# Fitting a minibinder to a TFIIB cyclin-like domain

A tryptophan at the very end of the target chain offers a broad aromatic surface beside a helix rich in positive charge. The target is a transcription factor TFIIB cyclin-like domain-containing protein, and its partner here is a helical minibinder of 94 residues. Nothing below comes from experiment: every structure and every effect is predicted.

Target sequence: MYRASDRVDNEAWIELVEKACASLDLDEQTRSTAVDLFLSRAPDDDRGKRVAAAASLYAAGLIRGEERSQSAVADAMDVSRLSVQKRWKPILEDAGFSPPSW

Starting binder: HDPALERDIEAFFARAGRYLSPADLAEFQRLFMRMLGGKEEEVAQIFREYRESGEEPDLDDQLDAIADAFRDAPAADRRGFGRLIRTIKRNMRQ

The predicted pose of the binder on its target:
């Protein structure tokens, strides 16, 4: 659970996630899920926040059945694909979801 | 015709094959090559990223990245490939 002040403190990052969702043509529920995942576990540093936001966005797409590729998410968030790959499974697990067993 | 991609695929099959029966490896290779059509550049980029990172790629991560590249393939092919990925991952932990 995150506080209302967490949304204020991370407003720029939330806007970045929302812009990325728009560019990826993701629906409002996926966007809301991505923001909630990000705010629940936002790290303290800006680079860590960007990577966490990107991985949260990818995880939200998996949860909502609106999957975009790791590469597409990484490009939209200006992070490396490898950064997304290393972070998305822990985010799903911490939120109580099982990662795909592909 | 991309010799680097061919080399990367060969190495990938050798790594995965350590954890599969000969019959399962043959099916893994067949499904991979079938789904590779139209995704060659994306798969080549995945392998290139791991090579350029300077570290031995974790096979678990590599399998996940490749499966992600094939997300648009026919569902039956993805299910068959997914089963084989689960078999590899299970055998890696034994």
């Amino acid at each position: 659970m995150y506080r209302a002040s967490d949304r204020v403190d991370n407003e720029a990052w939330i806007e970045l996630v929302e812009k990325a969702c728009a560019s990826l043509d993701l629906d409002e529920q996926t966007r809301s899920t991505a923001v909630d995942l990000f705010l629940s576990r936002a790290p303290d540093d800006d680079r860590g926040k960007r990577v966490a936001a990107a991985a949260s966005l990818y995880a939200a797409g998996l949860i909502r059945g609106e999957e975009r590729s790791q590469s597409a998410v990484a490009d939209a968030m200006d992070v490396s694909r490898l950064s997304v790959q290393k972070r998305w499974k822990p985010i799903l697990e911490d939120a109580g979801f099982s990662p795909p067993s592909w | 015709h991309d010799p680097a991609l061919e080399r990367d695929i060969e190495a990938f099959f050798a790594r995965a094959g350590r954890y599969l029966s000969p019959a399962d490896l043959a099916e893994f290779q067949r499904l991979f090559m079938r789904m590779l059509g139209g995704k060659e550049e994306e798969v080549a980029q995945i392998f290139r990223e791991y090579r350029e990172s300077g570290e031995e790629p974790d096979l678990d991560d590599q399998l996940d990245a490749i499966a992600d590249a094939f997300r648009d393939a026919p569902a039956a092919d993805r299910r068959g490939f997914g089963r084989l990925i689960r078999t590899i991952k299970r055998n890696m932990r034994q």

That tryptophan, target W102, initially meets binder A67 and I85. The binder's helix 3 lies against target R81 and L82, while helix 4 presents acidic side chains to target Y58, Q85 and K89.

## Helices 4 and 5 and the target's tail

Step 1. Under D64W and T87R, predicted affinity falls below that of the starting design. Binder D64, in helix 4, forms a salt bridge with target K89, which tryptophan cannot do. Binder T87, in helix 5, has no lasting contact. The variant has no reliable placement on the target, so its new contacts are unknown.

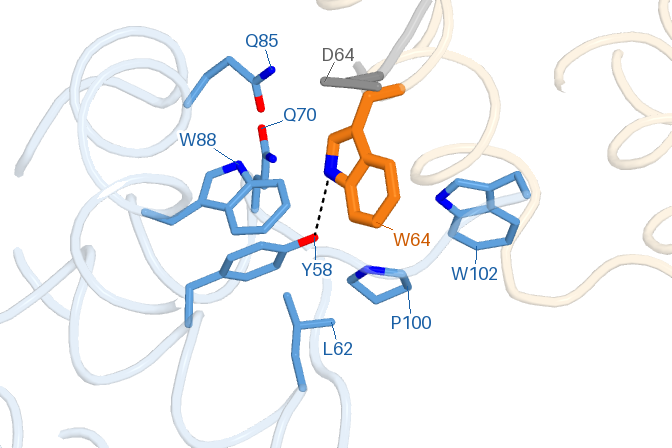
D64W among target Y58, W88 and W102, with the old side chain gray, the new one orange and target residues blue. These views use one predicted model apiece and draw its polar contacts as dashes; the text follows the consensus of the predictions, so the two can differ.

Step 2. D64W alone leaves the binder's modelled hold looser than at the start. Again the binding mode is uncertain. Giving up the charge pair with target K89 may cost more than the ring recovers in this sequence.

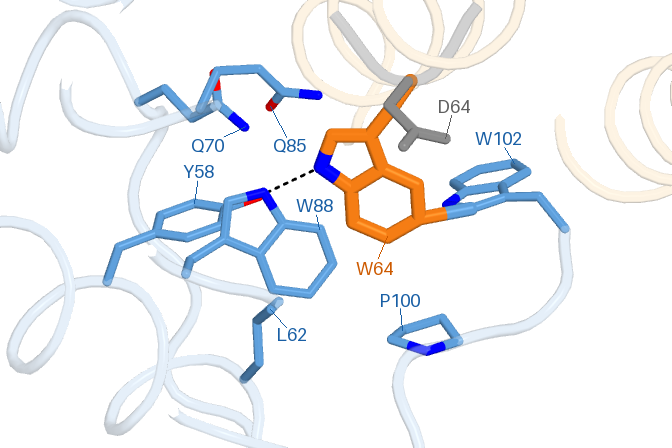
D64W with target Y58, L62, W88 and P100.

Step 3. A65E is predicted to leave the starting binder attached less tightly. The alanine, in helix 4, only grazes target R81. Glutamate would seem a natural partner for that arginine, but no dependable complex emerges to explain the loss.

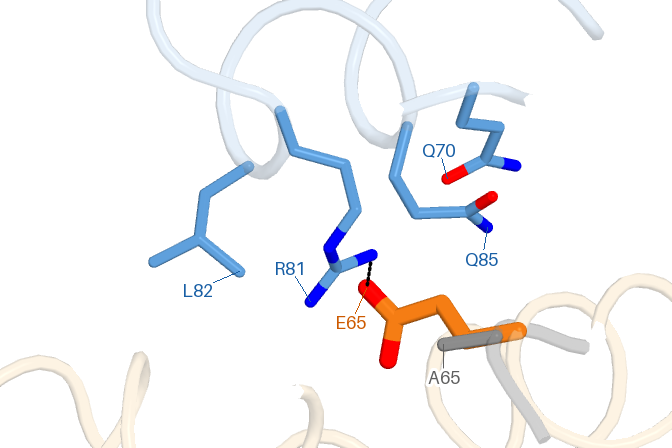
A65E with target Q70, R81, L82 and Q85.

Step 4. Variant R86F shows a computed loss in affinity against the start. Binder R86, in helix 5, rests against target S101 and hydrogen bonds to its backbone. A phenylalanine side chain cannot donate that bond, a possible cause, though its placement is unresolved.

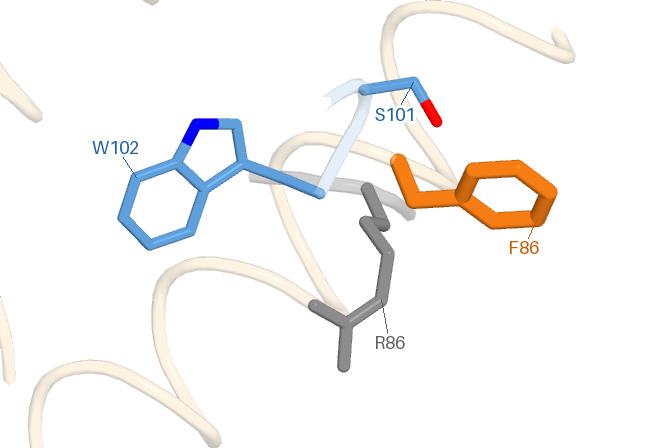
R86F beside target S101 and W102.

Step 5. Under D64W and A65E together, predicted affinity rises sharply, and this becomes the best design so far. Binder W64 trades the salt bridge to target K89 for a hydrogen bond to target Y58 and a seat among target L62, W88, P100, S101 and W102. This largely nonpolar pocket suits an indole ring. Binder E65 lies along target R81 and Q85 and forms a salt bridge with the arginine. Elsewhere, binder E55 pairs with target K86, while binder D68 lets go of target Y58 and Q70.

Each mutation loses alone, so the gain belongs to the pair. Perhaps both are needed to settle the binder into a position where either can reach its partners.

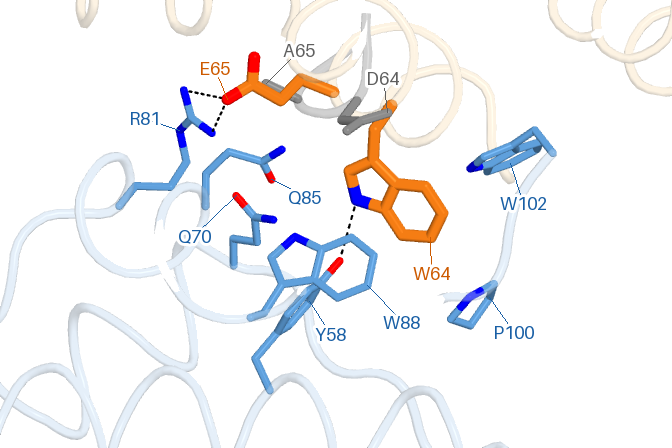
D64W and A65E with target Y58, R81, Q85, W88 and W102.

## The flanks of the helix 4 contact

Step 6. D61Q leaves the modelled hold far looser than in the best design so far. Binder D61 hydrogen bonds to target Q85 and forms a salt bridge with target K89. Glutamine can still hydrogen bond, but it is longer and neutral. The variant finds no clear binding mode, which suggests that the charge or the shorter reach matters.

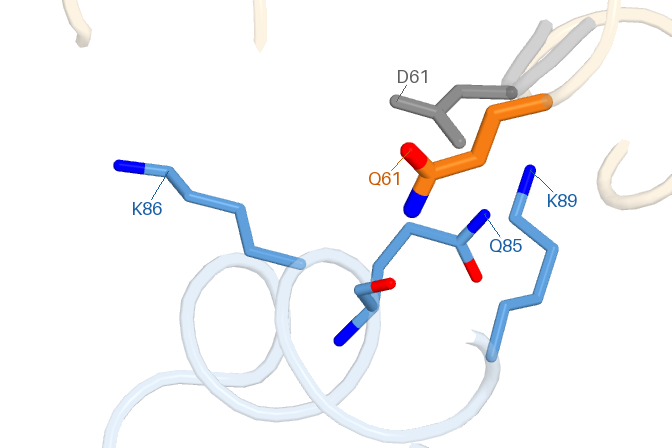
D61Q with target Q85, K86 and K89.

Step 7. Y50M with D68Y is expected to make binding much weaker. Binder Y50, in helix 3, leans on target L82, and binder D68 sits close to the like charge of target E67. Relief of that repulsion may be outweighed by added bulk at 68 or the missing ring at 50. The complex is uncertain, and neither mutation can be blamed alone.

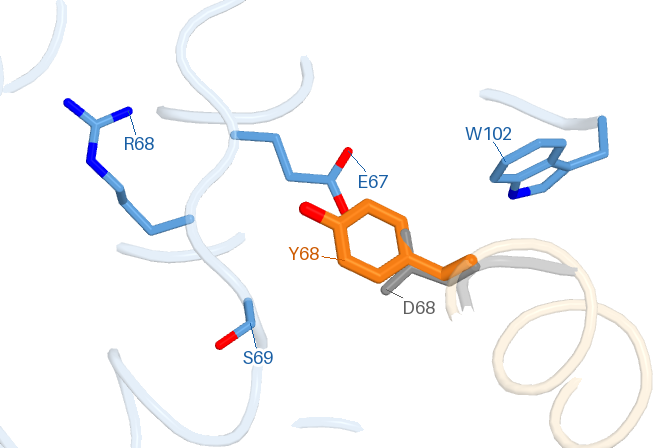
D68Y with target E67, R68, S69 and W102.

## Behind the contact surface

Step 8. Variant D8S brings a large computed gain in affinity and is carried forward. Neither aspartate nor serine at this helix 1 position keeps contact with the target. Elsewhere, binder E42 gains a hydrogen bond to target S71, and binder D68 leaves target E67 and bonds to target Y58 again. Binder E49 and D61 lose some packing. The effect appears indirect, and the contacts do not reveal how it travels.

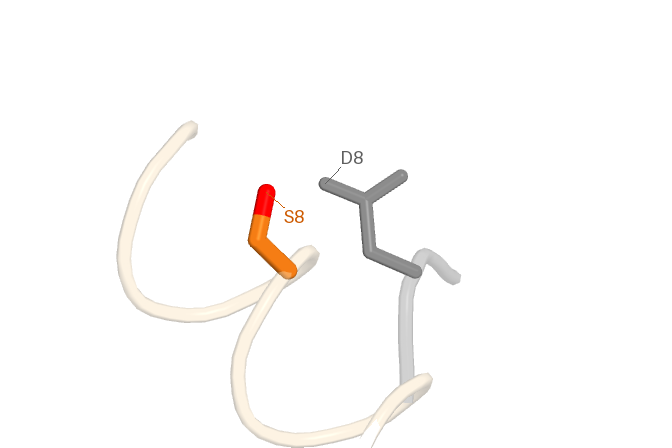
D8S, with no target residue near enough to draw.

Step 9. Under E40V, predicted affinity drops steeply from the best design so far. Position 40, in helix 3, has no stable target partner before or after. However, the bond from binder E42 to target S71 disappears, binder I46 and E65 lose their packing against target R81, and binder D68 again approaches target E67. Valine favors helices less than glutamate does and may disturb this one.

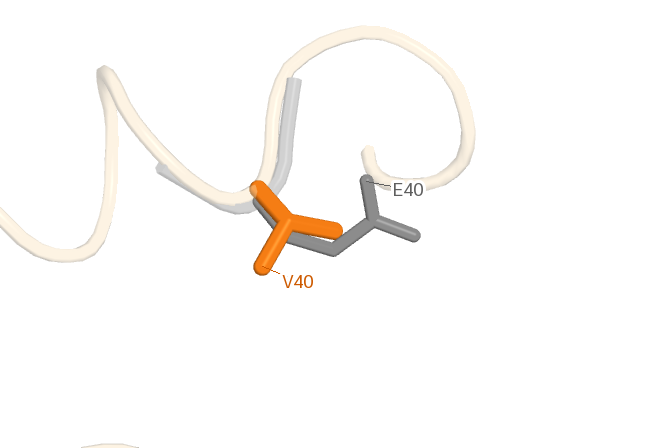
E40V, with no target residue within drawing range.

## The aromatic pocket and the basic helix

Step 10. W64D with E65A leaves the modelled hold far looser than in the best design so far. Restoring the starting residues removes both the ring in the pocket and the carboxylate at target R81, and no trustworthy arrangement remains. Binder S8 apparently cannot compensate.

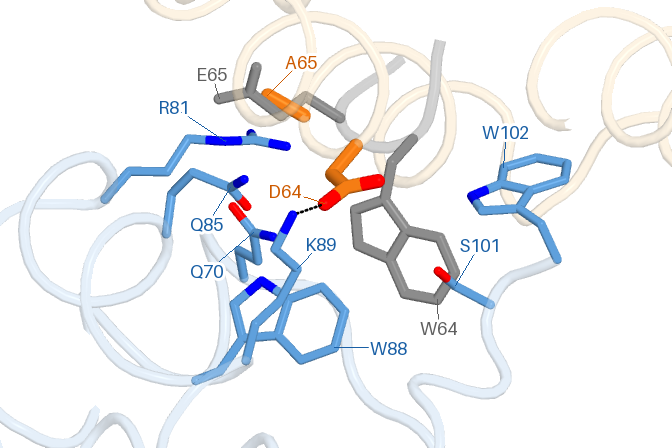
W64D and E65A with target R81, W88, K89 and W102.

Step 11. W64D alone is also predicted to make binding much less tight, with the binder's position unsettled. Binder E65 is still present, so this isolates the tryptophan's contribution. A small, charged aspartate presumably cannot replace its broad contact with target L62, W88 and the tail.

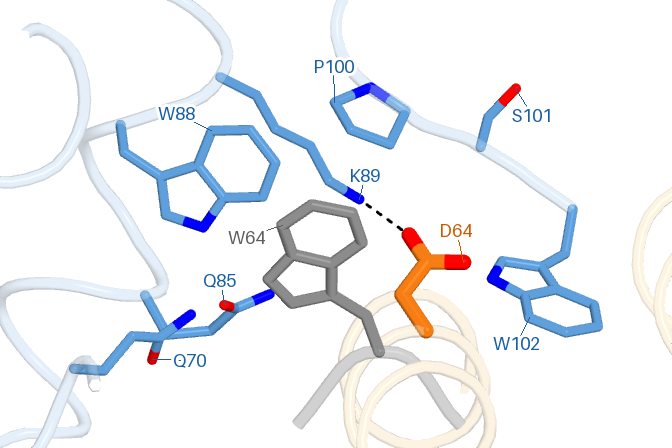
W64D with target W88, K89, P100 and W102.

Step 12. The variant with D61Q and E65Q shows a large computed loss in affinity. Amides replace the acids that pair with target K89 and R81, respectively, and the complex becomes poorly defined. This fits a need for negative charge, but D61Q is already damaging in step 6, so the share due to E65Q is unknown.

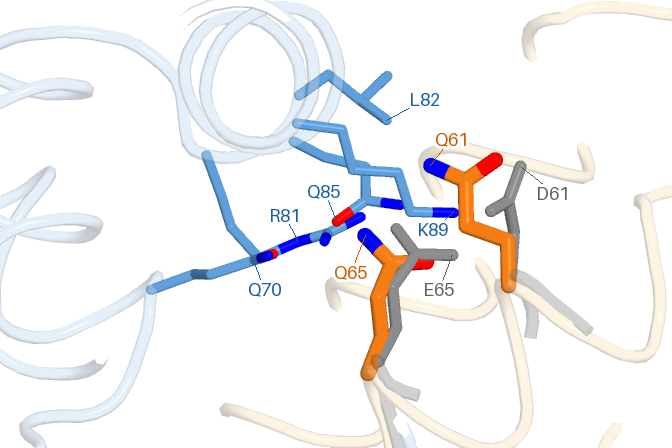
D61Q and E65Q with target R81, Q85 and K89.

Step 13. Under W64F, predicted affinity goes far down. Phenylalanine still touches target W88 and P100, but no longer reaches target L62, S101 or W102, and it lacks the ring NH to bond with target Y58. Binder E42, E65 and D68 also lose contacts. The pocket seems to want tryptophan's size and hydrogen bond donor as well as its aromatic character.

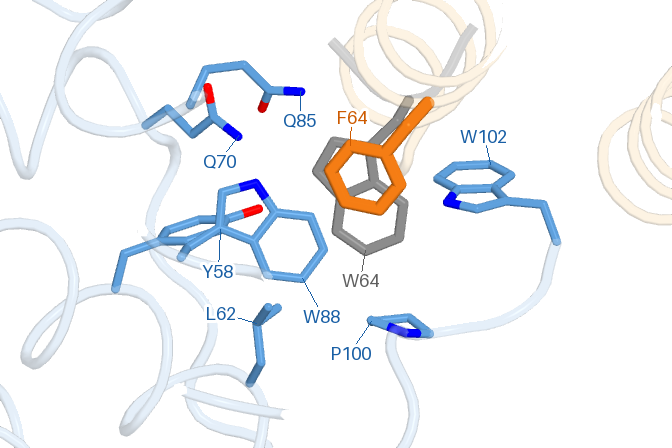
W64F with target Y58, L62, W88, P100 and W102.

## The rim and helix 5

Step 14. R51A leaves the modelled hold about as it is in the best design so far, and it is not kept. Neither side chain at this helix 3 position engages the target consistently, which may be why shortening it matters little.

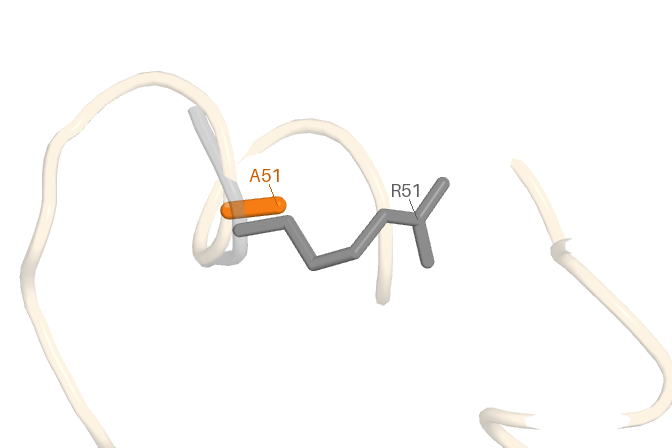
R51A, with no target residue close enough to show.

Step 15. Binder K89Q is expected to weaken binding greatly. This helix 5 lysine only brushes target S101 and W102, and glutamine makes no persistent contact. Among wider shifts, binder D61 loses its salt bridge to the target's own K89, binder E42 loses target S71, and binder D68 nears target E67. New packing by binder E49 and D61 apparently falls short of making up for this. The lysine may help indirectly to position the binder.

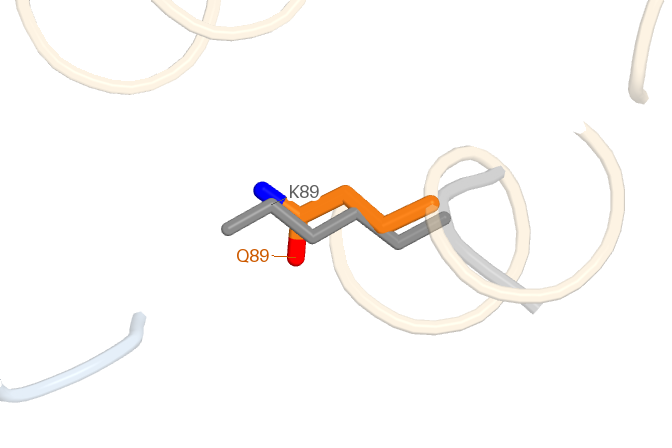
Binder K89Q, with no target residue in drawing range.

Step 16. Variant D58T gives a computed gain in affinity and becomes the best design so far. The position lies in the loop before helix 4 and has no regular target contact with either side chain. The contacts do not explain the improvement.

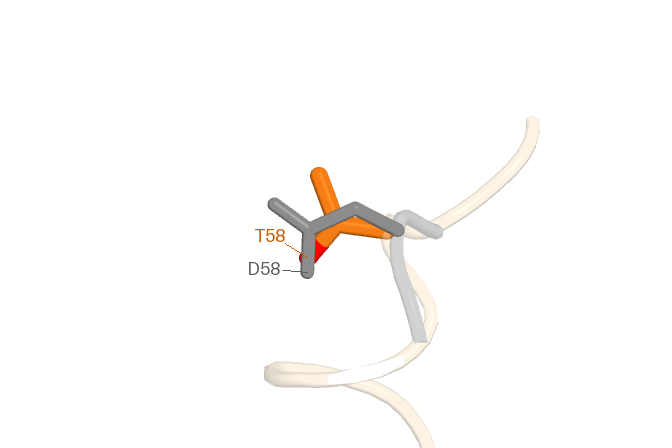
D58T, with no target residue near enough to appear.

Step 17. Under R86I, predicted affinity falls far below that of the best design so far. Binder R86 now lies against target W102 and hydrogen bonds to its backbone. Isoleucine keeps only the packing. Binder R71 also loses target W102, and binder D61 loses its bridge to target K89. As with R86F, a nonpolar side chain seems a poor substitute for one that can bond to the tail's backbone.

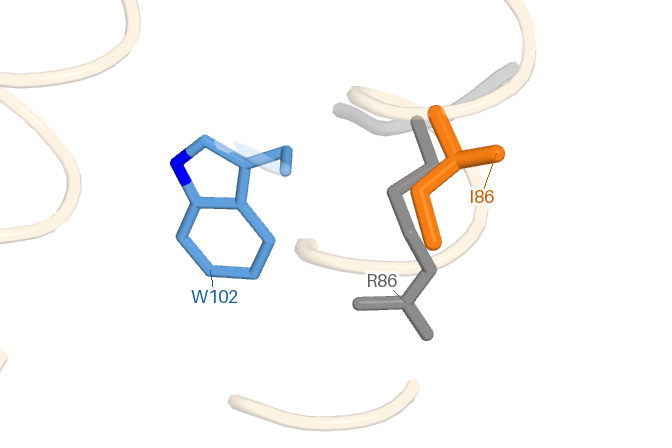
R86I beside target W102.

## The whole interface

The best design overall carries D8S, D58T, D64W and A65E. It is predicted to bind far more tightly than the start, with a confidently modelled interface.

Final binder: HDPALERSIEAFFARAGRYLSPADLAEFQRLFMRMLGGKEEEVAQIFREYRESGEEPTLDDQLWEIADAFRDAPAADRRGFGRLIRTIKRNMRQ

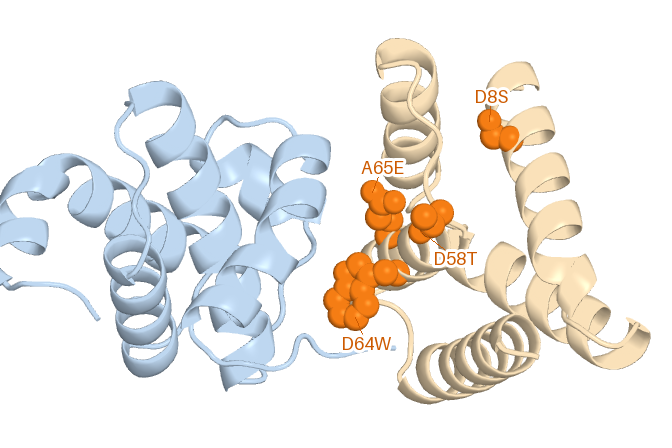
The final complex, with the target pale blue, the binder pale orange and side chains that differ from the start as orange spheres.

The predictions favor a tryptophan at binder position 64, filling the pocket and bonding to target Y58, together with a glutamate at 65 facing target R81. They also favor acids along the target's basic helix: binder E49 at target R81, binder E55 at target K86, and binder D60 and D61 at target K89. Binder E42 and D68 add hydrogen bonds, while binder I46 and Y50 cover target R81 and L82. Target W102 is enclosed by binder residues that include A67, R71, I85 and a hydrogen-bonding arginine at 86.

Away from the main contacts, the predictions prefer binder S8, E40, T58 and K89. They disfavor a smaller residue at 64 once E65 is present, a neutral amide at 61 and a nonpolar side chain at 86.